# Fitting a nanobody to a head-to-tail connector protein

This site on the head-to-tail connector protein poses a mixed chemical problem. Its strands and loops present nonpolar side chains beside charged ones and exposed backbone groups, so a binder has to cover the greasy surface without stranding polar atoms away from water.

Target sequence: MIFARPVWADNRKSPLPDVIPLREAPFAGDGIRLQNGAELLVIRRTFLELPDDPAQASGHVDLILTVREK

Starting nanobody (VHH, 121 residues): QVQLQESGGGLVQPGGSLRLSCAASGFTGEILLMSWVRQAPGKGLEVVSDINGVIPSIYYADSVRGRFTISRDNAKNTLYLQMNSLKPEDTAVYYCAKVEMTSSLRPRLYRGPGTQVTVSS

Computed backbone of the complex, before any changes:
């Protein structure tokens, strides 16, 4: 399970979920449909380094997804 | 404060059915993931099924696909696992697990004490 944080590509302030649990990291060009029906387009993905502490690794965000509205 | 309690386990013959329930309380944040995880004797943990709380996605392990159905009742804060066409290899302790987004914006995993399922003739 990968925990991804979505952020808007265009400095938009509309709310996004804080974290999306994903089975695999999406590629640029992939779409994500949220529970509220919003569709996000993945523009870029940025992997974060894992913490050395195993307890912090279990709560770590693995990935930042730069997105825009699809 | 957070509590998860599984129920519905027991002894059943091959081909039988069971329905597991997981009552939850004490969660205050967004629930990111709701899971059933099992541990067979002498084996590691296996994710059986989960419901994504953020995207409309449900996962099943290949070993249970088509036989098990995960569902939830948000009004009752209860997660379910309907298990049909049970096989001896489904014998395990079944755990309910949830991932909550905490106020520190860090996911946190909670797991119940488990319920035993035994499939034997």
């Amino acid at each position: 399970m990968i925990f991804a944080r979505p952020v808007w590509a265009d400095n938009r302030k509309s709310p996004l979920p804080d974290v999306i649990p994903l089975r695999e990291a999406p590629f640029a060009g992939d779409g994500i449909r949220l529970q509220n029906g919003a569709e996000l387009l993945v523009i870029r993905r940025t992997f974060l380094e894992l913490p050395d502490d195993p307890a912090q690794a279990s709560g770590h965000v693995d990935l930042i997804l730069t997105v825009r509205e699809k | 404060q957070v509590q998860l309690q599984e129920s519905g386990g027991g002894l059943v013959q091959p081909g039988g059915s069971l329905r597991l329930s997981c009552a939850a309380s004490g969660f205050t944040g967004e629930i990111l993931l709701m899971s059933w995880v099992r541990q067979a004797p002498g084996k590691g943990l296996e994710v059986v099924s989960d419901i994504n709380g953020v995207i409309p996605s449900i996962y099943y392990a290949d070993s249970v696909r088509g036989r098990f159905t995960i569902s939830r009742d948000n009004a009752k804060n209860t997660l379910y696992l309907q298990m049909n066409s049970l096989k001896p290899e489904d014998t395990a302790v079944y755990y309910c697990a949830k991932v909550e987004m905490t106020s520190s914006l860090r996911p946190r995993l909670y797991r119940g004490p488990g319920t035993q399922v035994t499939v034997s003739s």

All structures and binding effects described here come from computation, not experiment. Numbering is sequential along each chain and follows no antibody scheme. Each mutant is built on the best design so far and compared with it.

## 1. D50T and Y59I

In the binder's CDR2, Asp50 forms a salt bridge with target Arg23, and Tyr59 lies against the same arginine. The mutant is predicted to bind far worse. It has no reliable bound model, but disturbing both partners of Arg23 at once is a plausible cause.

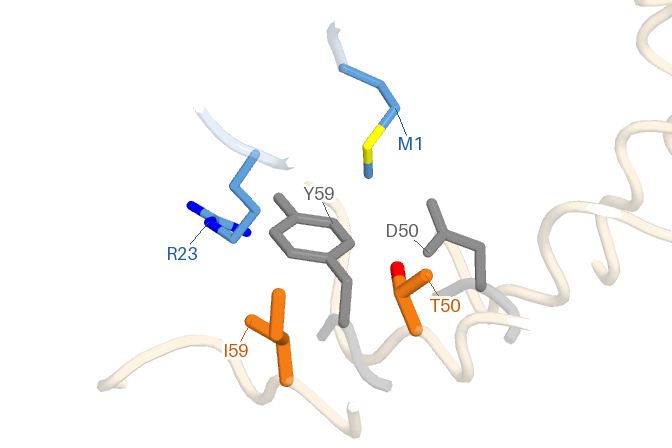
D50T and Y59I near target Met1 and Arg23, with old side chains in gray, new ones in orange and target residues in blue. Each close-up shows one of several predicted models, with close polar atoms joined by dashes; the text follows the consensus of the predictions, so the two can differ.

## 2. N52G

Binder Asn52 rests on target Pro21 and hydrogen-bonds to its backbone, while its own backbone bonds to target Gln35. Glycine here brings a large predicted loss. The binding geometry becomes uncertain, probably because glycine gives up the side-chain contacts and loosens CDR2.

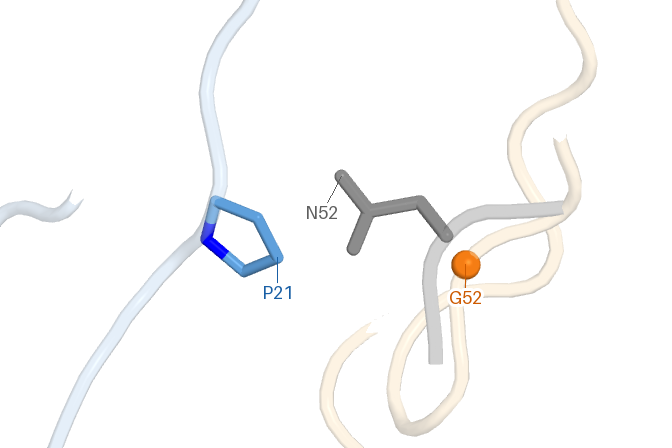
N52G, overlaid on the earlier design's pose, beside target Pro21.

## 3. Y59F and R106G

Binder Tyr59 contacts target Arg23, and Arg106 in CDR3 leans on target Gly59. Predicted affinity is about the same, so the starting design stays. Phe59 still meets Arg23, Gly106 only grazes Gly59, and binder Leu105 loses a backbone hydrogen bond to target Arg5. Neither the tyrosine hydroxyl nor the Arg106 side chain seems essential here.

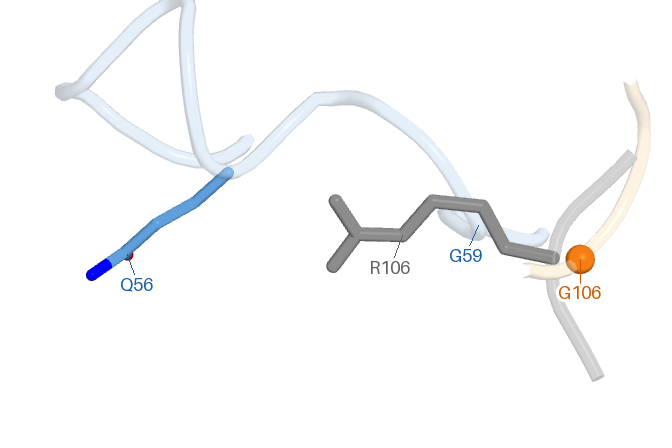
R106G with target Gln56 and Gly59.

## 4. L32I and D50K

Leu32 in CDR1 covers target Val19 and Pro21, while binder Asp50 pairs with target Arg23. These swaps are expected to reduce affinity sharply. No dependable complex emerges. Lysine may repel Arg23, though its effect cannot be separated from that of the isoleucine.

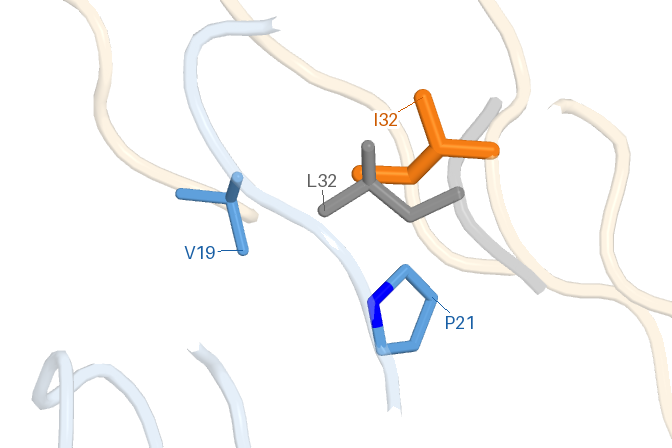
L32I, placed on the earlier design's pose, near target Val19 and Pro21.

## 5. Y59F and P107A

Binder Tyr59 touches target Arg23, and Pro107 in CDR3 sits against target Phe3 and Gly59. The result is a predicted loss, and the binder's placement is unclear. Since Y59F is tolerated in mutant 3, suspicion falls on alanine, which offers less nonpolar surface than proline.

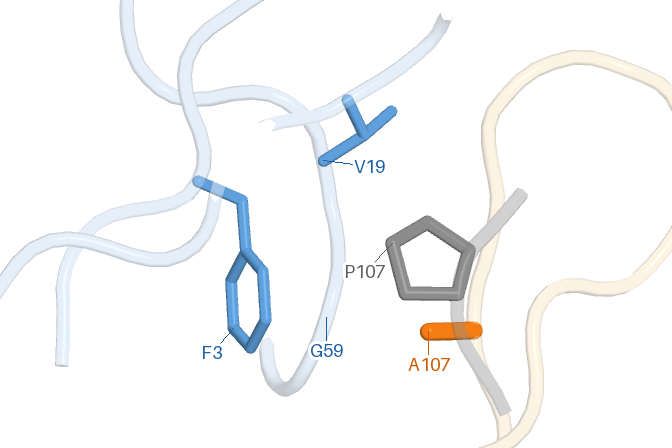
P107A among target Phe3, Val19 and Gly59.

## 6. L33M and N52D

Leu33 in CDR1 contacts target Met1, and binder Asn52 bonds to target Pro21 and Gln35. Binding is predicted to be far worse. The new contacts cannot be read reliably, but aspartate lacks the amide that donates a hydrogen bond to a backbone carbonyl, a defect it shares with glycine in mutant 2.

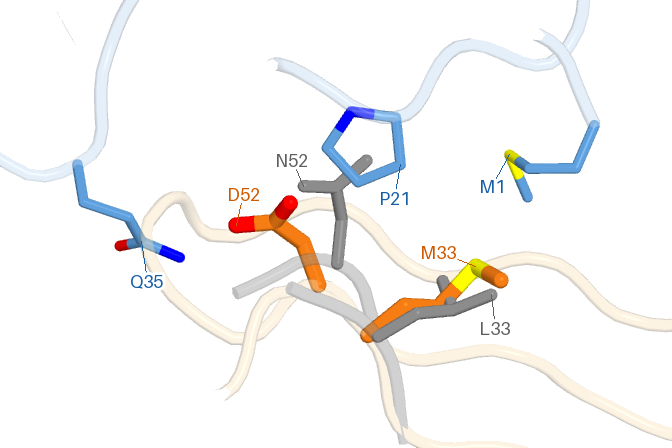
N52D and L33M, overlaid on the earlier design's pose, with target Met1, Pro21 and Gln35.

## 7. V54L and R106E

Val54 in CDR2 nestles among target Pro17, Ile20 and Pro21 and shares a backbone hydrogen bond with target Gln35. Binder Arg106 touches target Gly59. A large predicted loss follows, with no settled binding mode. Leucine may be too long for its niche, or glutamate may be unwelcome at a site containing target Asp18 and Asp62.

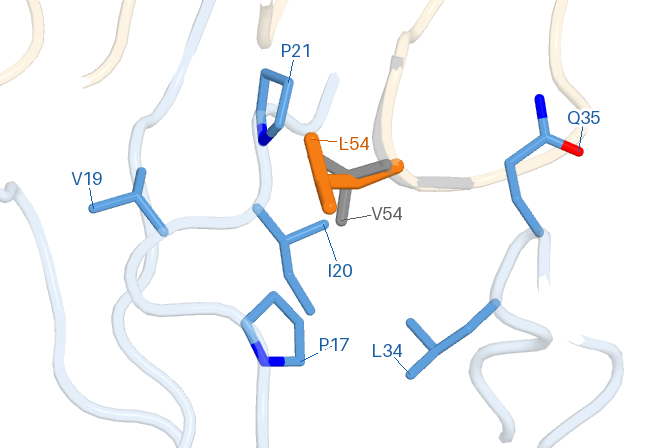
V54L amid target Pro17, Ile20, Pro21 and Gln35.

## 8. P56V and Y59H

Pro56 in CDR2 lies along target Arg33, Leu34 and Gln35, and binder Tyr59 flanks target Arg23. The pair is expected to enhance affinity, and this mutant becomes the best design so far.

Val56 touches Arg33 and Gln35 and adds a backbone-to-backbone hydrogen bond with Arg33, while His59 stays against Arg23. Binder Ile55 now reaches target Ile20 and Ile32, and binder Arg72 bonds to Gln35. In exchange, binder Leu32, Val99 and Leu105 lose contacts with target Val19, Phe3 and Arg5, respectively. Valine has the backbone NH that proline lacks, which likely helps CDR2 pair with the target strand, although His59 may also contribute.

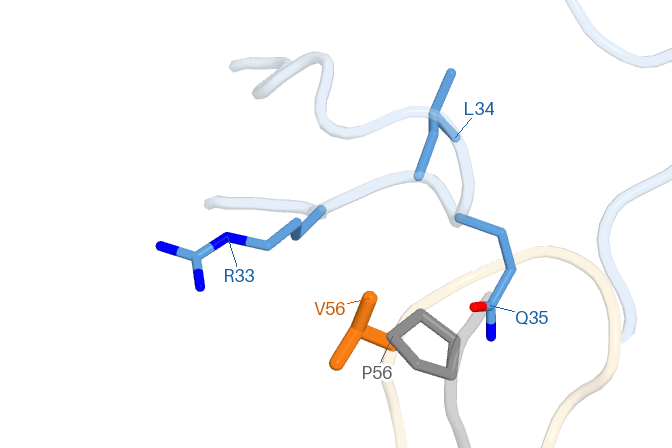
P56V alongside target Arg33, Leu34 and Gln35.

## 9. N52W and V54I

Binder Asn52 and Val54 both contact target Pro21 and Gln35, and Val54 also meets target Pro17 and Ile20. This mutant is predicted to bind far worse. It cannot be placed with confidence. Tryptophan probably sacrifices the asparagine's hydrogen bond, and both larger side chains may crowd Pro21.

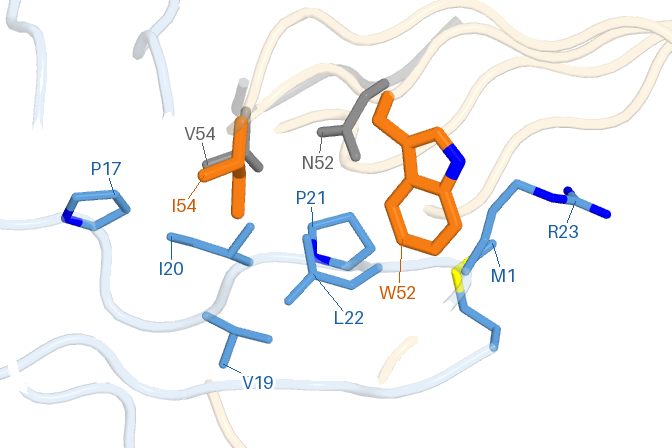
V54I and N52W, set on the earlier design's pose, near target Pro17, Ile20, Pro21 and Arg23.

## 10. L33Y and L105F

Binder Leu33 rests on target Met1, while Leu105 in CDR3 only brushes target Gly59 and His60. Expected affinity is essentially unchanged, and neither swap is kept. Tyr33 retains Met1, and Phe105 settles against Gly59. Both positions appear to have room for a ring, with no net benefit.

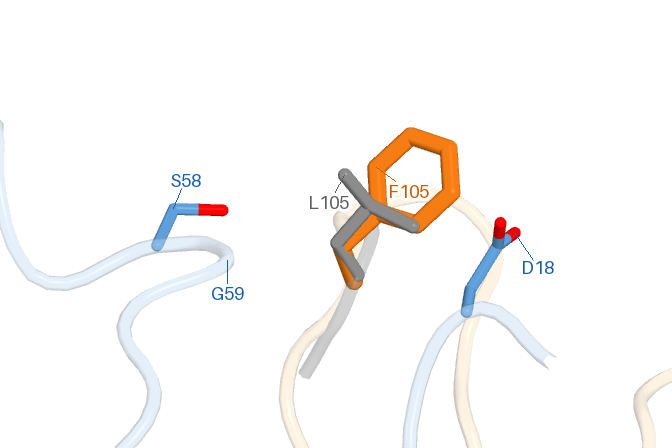
L105F with target Asp18, Ser58 and Gly59.

## 11. V54N and H59W

Binder Val54 fills the niche formed by target Pro17, Ile20 and Pro21, and binder His59 lies against target Arg23. The predicted loss is large, and no trustworthy pose results. A polar amide may suit the nonpolar niche poorly, and tryptophan may be too bulky beside Arg23.

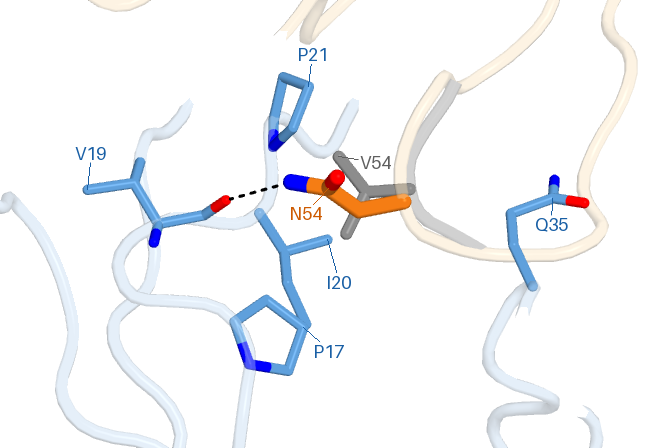
V54N among target Pro17, Ile20, Pro21 and Gln35.

## 12. M101L

Met101 in CDR3 contacts target Val19. With leucine, the nanobody is predicted to bind better, and the swap is carried forward. Leu101 keeps that contact, binder Leu32 regains Val19, and binder Leu105 meets target Asp18. The shorter, less flexible side chain may let neighbouring residues close in around Val19.

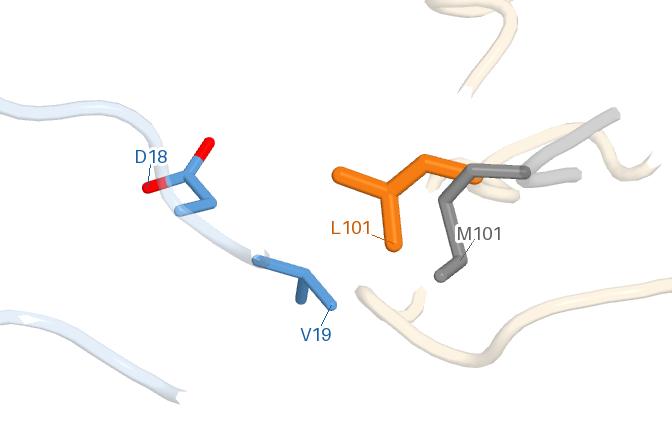
M101L beside target Asp18 and Val19.

## 13. L32K and V54Q

Binder Leu32 now covers target Phe3, Val19 and Pro21, and binder Val54 sits among target Pro17, Ile20 and Pro21. The swaps are expected to reduce affinity greatly. The bound arrangement is uncertain, but burying a charge and an amide against nonpolar surface would probably cost hydration with little in return.

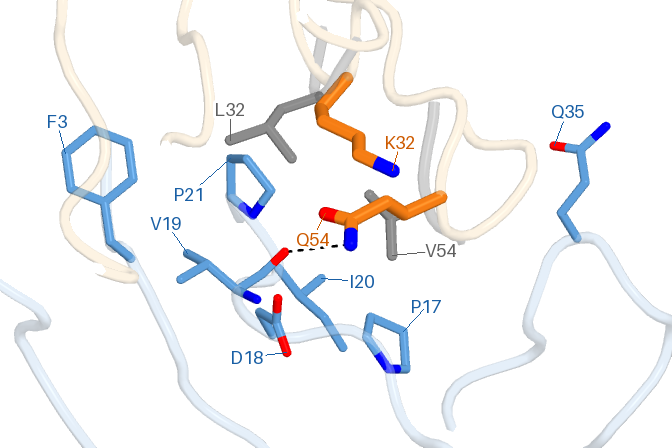
V54Q and L32K near target Phe3, Pro17, Val19, Ile20 and Pro21.

## 14. V54H and I55V

Binder Val54 touches target Pro17, Ile20 and Pro21, and its neighbour Ile55 touches target Ile20 and Ile32. The outcome is a large predicted loss.

Both backbone bonds to target Gln35 survive, but of those nonpolar partners His54 keeps only Pro17, and Val55 only Ile32. Binder Glu30 also ends up near the like-charged target Asp18. Backbone bonding alone seems unable to offset the thinner packing and possible repulsion.

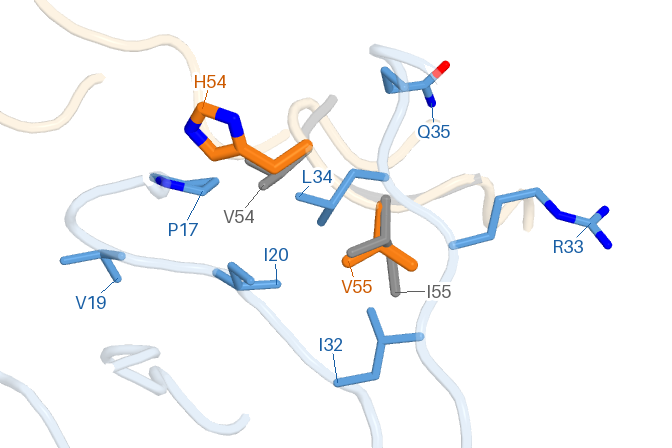
V54H and I55V with target Pro17, Ile20, Ile32 and Gln35.

## 15. V54P and R106Y

Binder Val54 occupies its nonpolar niche, while binder Arg106 skims target Ala55, Ala57, Ser58 and Gly59. Predicted binding holds level, so the best design so far remains mutant 12.

Pro54 preserves valine's contacts, including the backbone bond to target Gln35, which suggests that a compact nonpolar shape is what fits. Tyr106 lies on target Gly59 and His60. Binder Gly53 gains a backbone bond to Gln35, and binder Leu105 and Pro107 engage His60, yet these additions bring no clear predicted gain.

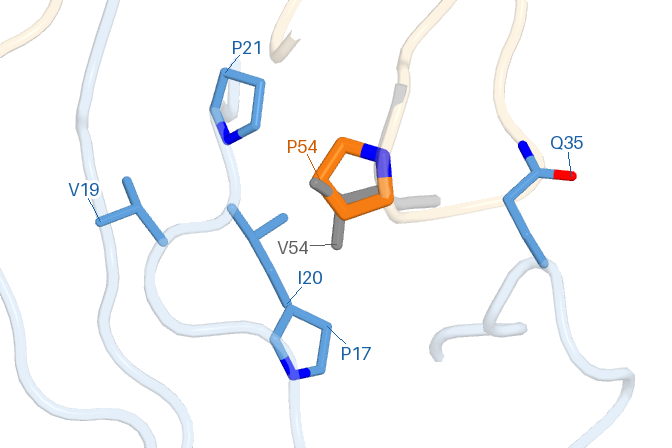
V54P among target Pro17, Ile20, Pro21 and Gln35.

## 16. D50Q and P107L

Binder Asp50 holds its salt bridge to target Arg23, and binder Pro107 contacts target Phe3. The mutant is predicted to bind about as well and is not carried forward.

Gln50 makes only glancing contact with target Met1 and Arg23, Leu107 keeps Phe3, and binder Leu33 gains target Pro21. The salt bridge thus appears dispensable in this background, so its removal alone may not explain mutants 1 and 4.

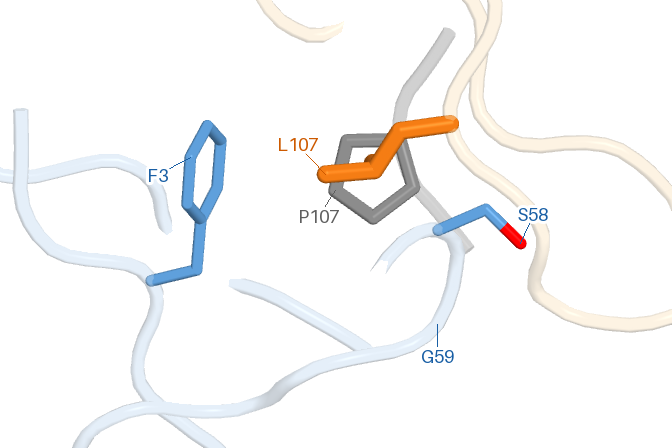
P107L near target Phe3, Ser58 and Gly59.

## 17. H59T and L105I

Binder His59 lies against target Arg23 and hydrogen-bonds to it, while binder Leu105 contacts target Asp18. The swaps give a predicted gain, and both are kept.

Thr59 has no persistent target contact, and Ile105 only grazes target His60. However, binder Ser35 now hydrogen-bonds to Arg23, and framework Val47 rests against it. Binder Leu33 gains target Pro21, while binder Leu32 loses target Phe3. A smaller residue at position 59 may let Arg23 reach these new partners, but neither swap is tested alone.

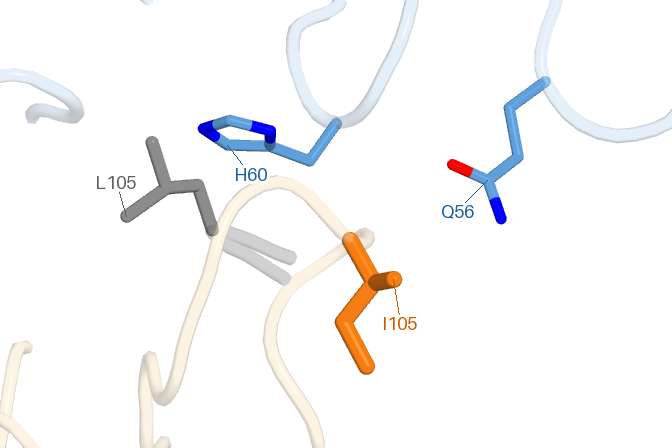
L105I near target Gln56 and His60, with the old binder overlaid on the new pose.

## The best design overall

Mutant 17 ranks highest, differing from the start by P56V, Y59T, M101L and L105I. It is predicted to bind far better than the starting nanobody, and its interface is modelled with confidence.

Final sequence: QVQLQESGGGLVQPGGSLRLSCAASGFTGEILLMSWVRQAPGKGLEVVSDINGVIVSITYADSVRGRFTISRDNAKNTLYLQMNSLKPEDTAVYYCAKVELTSSIRPRLYRGPGTQVTVSS

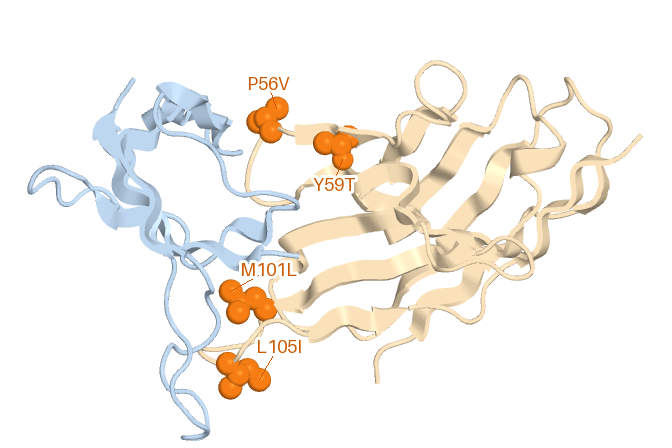
The whole final complex, with the target in pale blue, the binder in pale orange and side chains that differ from the start as orange spheres.

## What this target wants from a binder

The predictions favor a CDR2 that combines backbone hydrogen bonds with close nonpolar packing. Binder Asn52 bonds to the backbone of target Pro21, and every mutant replacing it has a large predicted loss. Position 54 suits compact valine or proline against target Pro17, Ile20 and Pro21. Larger or polar residues there accompany large predicted losses, though always alongside a second swap. Binder Ile55 covers target Ile20 and Ile32, and a free backbone NH at position 56 appears useful for pairing with target Arg33.

Around this core, the models favor nonpolar side chains at binder positions 32, 33, 99, 101 and 107, covering target Met1, Phe3, Val19 and Pro21. Leucine at 101 is the only predicted gain traced to a single swap. Binder positions 105 and 106 look more permissive, although Arg106 ends up against target Phe3 and His60 and in a salt bridge with target Asp62.

Target Arg23 is met in the best model by binder Ser35, Val47 and Asp50, with a small threonine at 59, and glutamine at 50 is tolerated in one pairing. The predictions argue against removing the amide at binder position 52 and, less directly, against a positive charge at 32 or 50, bulk or polarity at 54, and alanine at 107.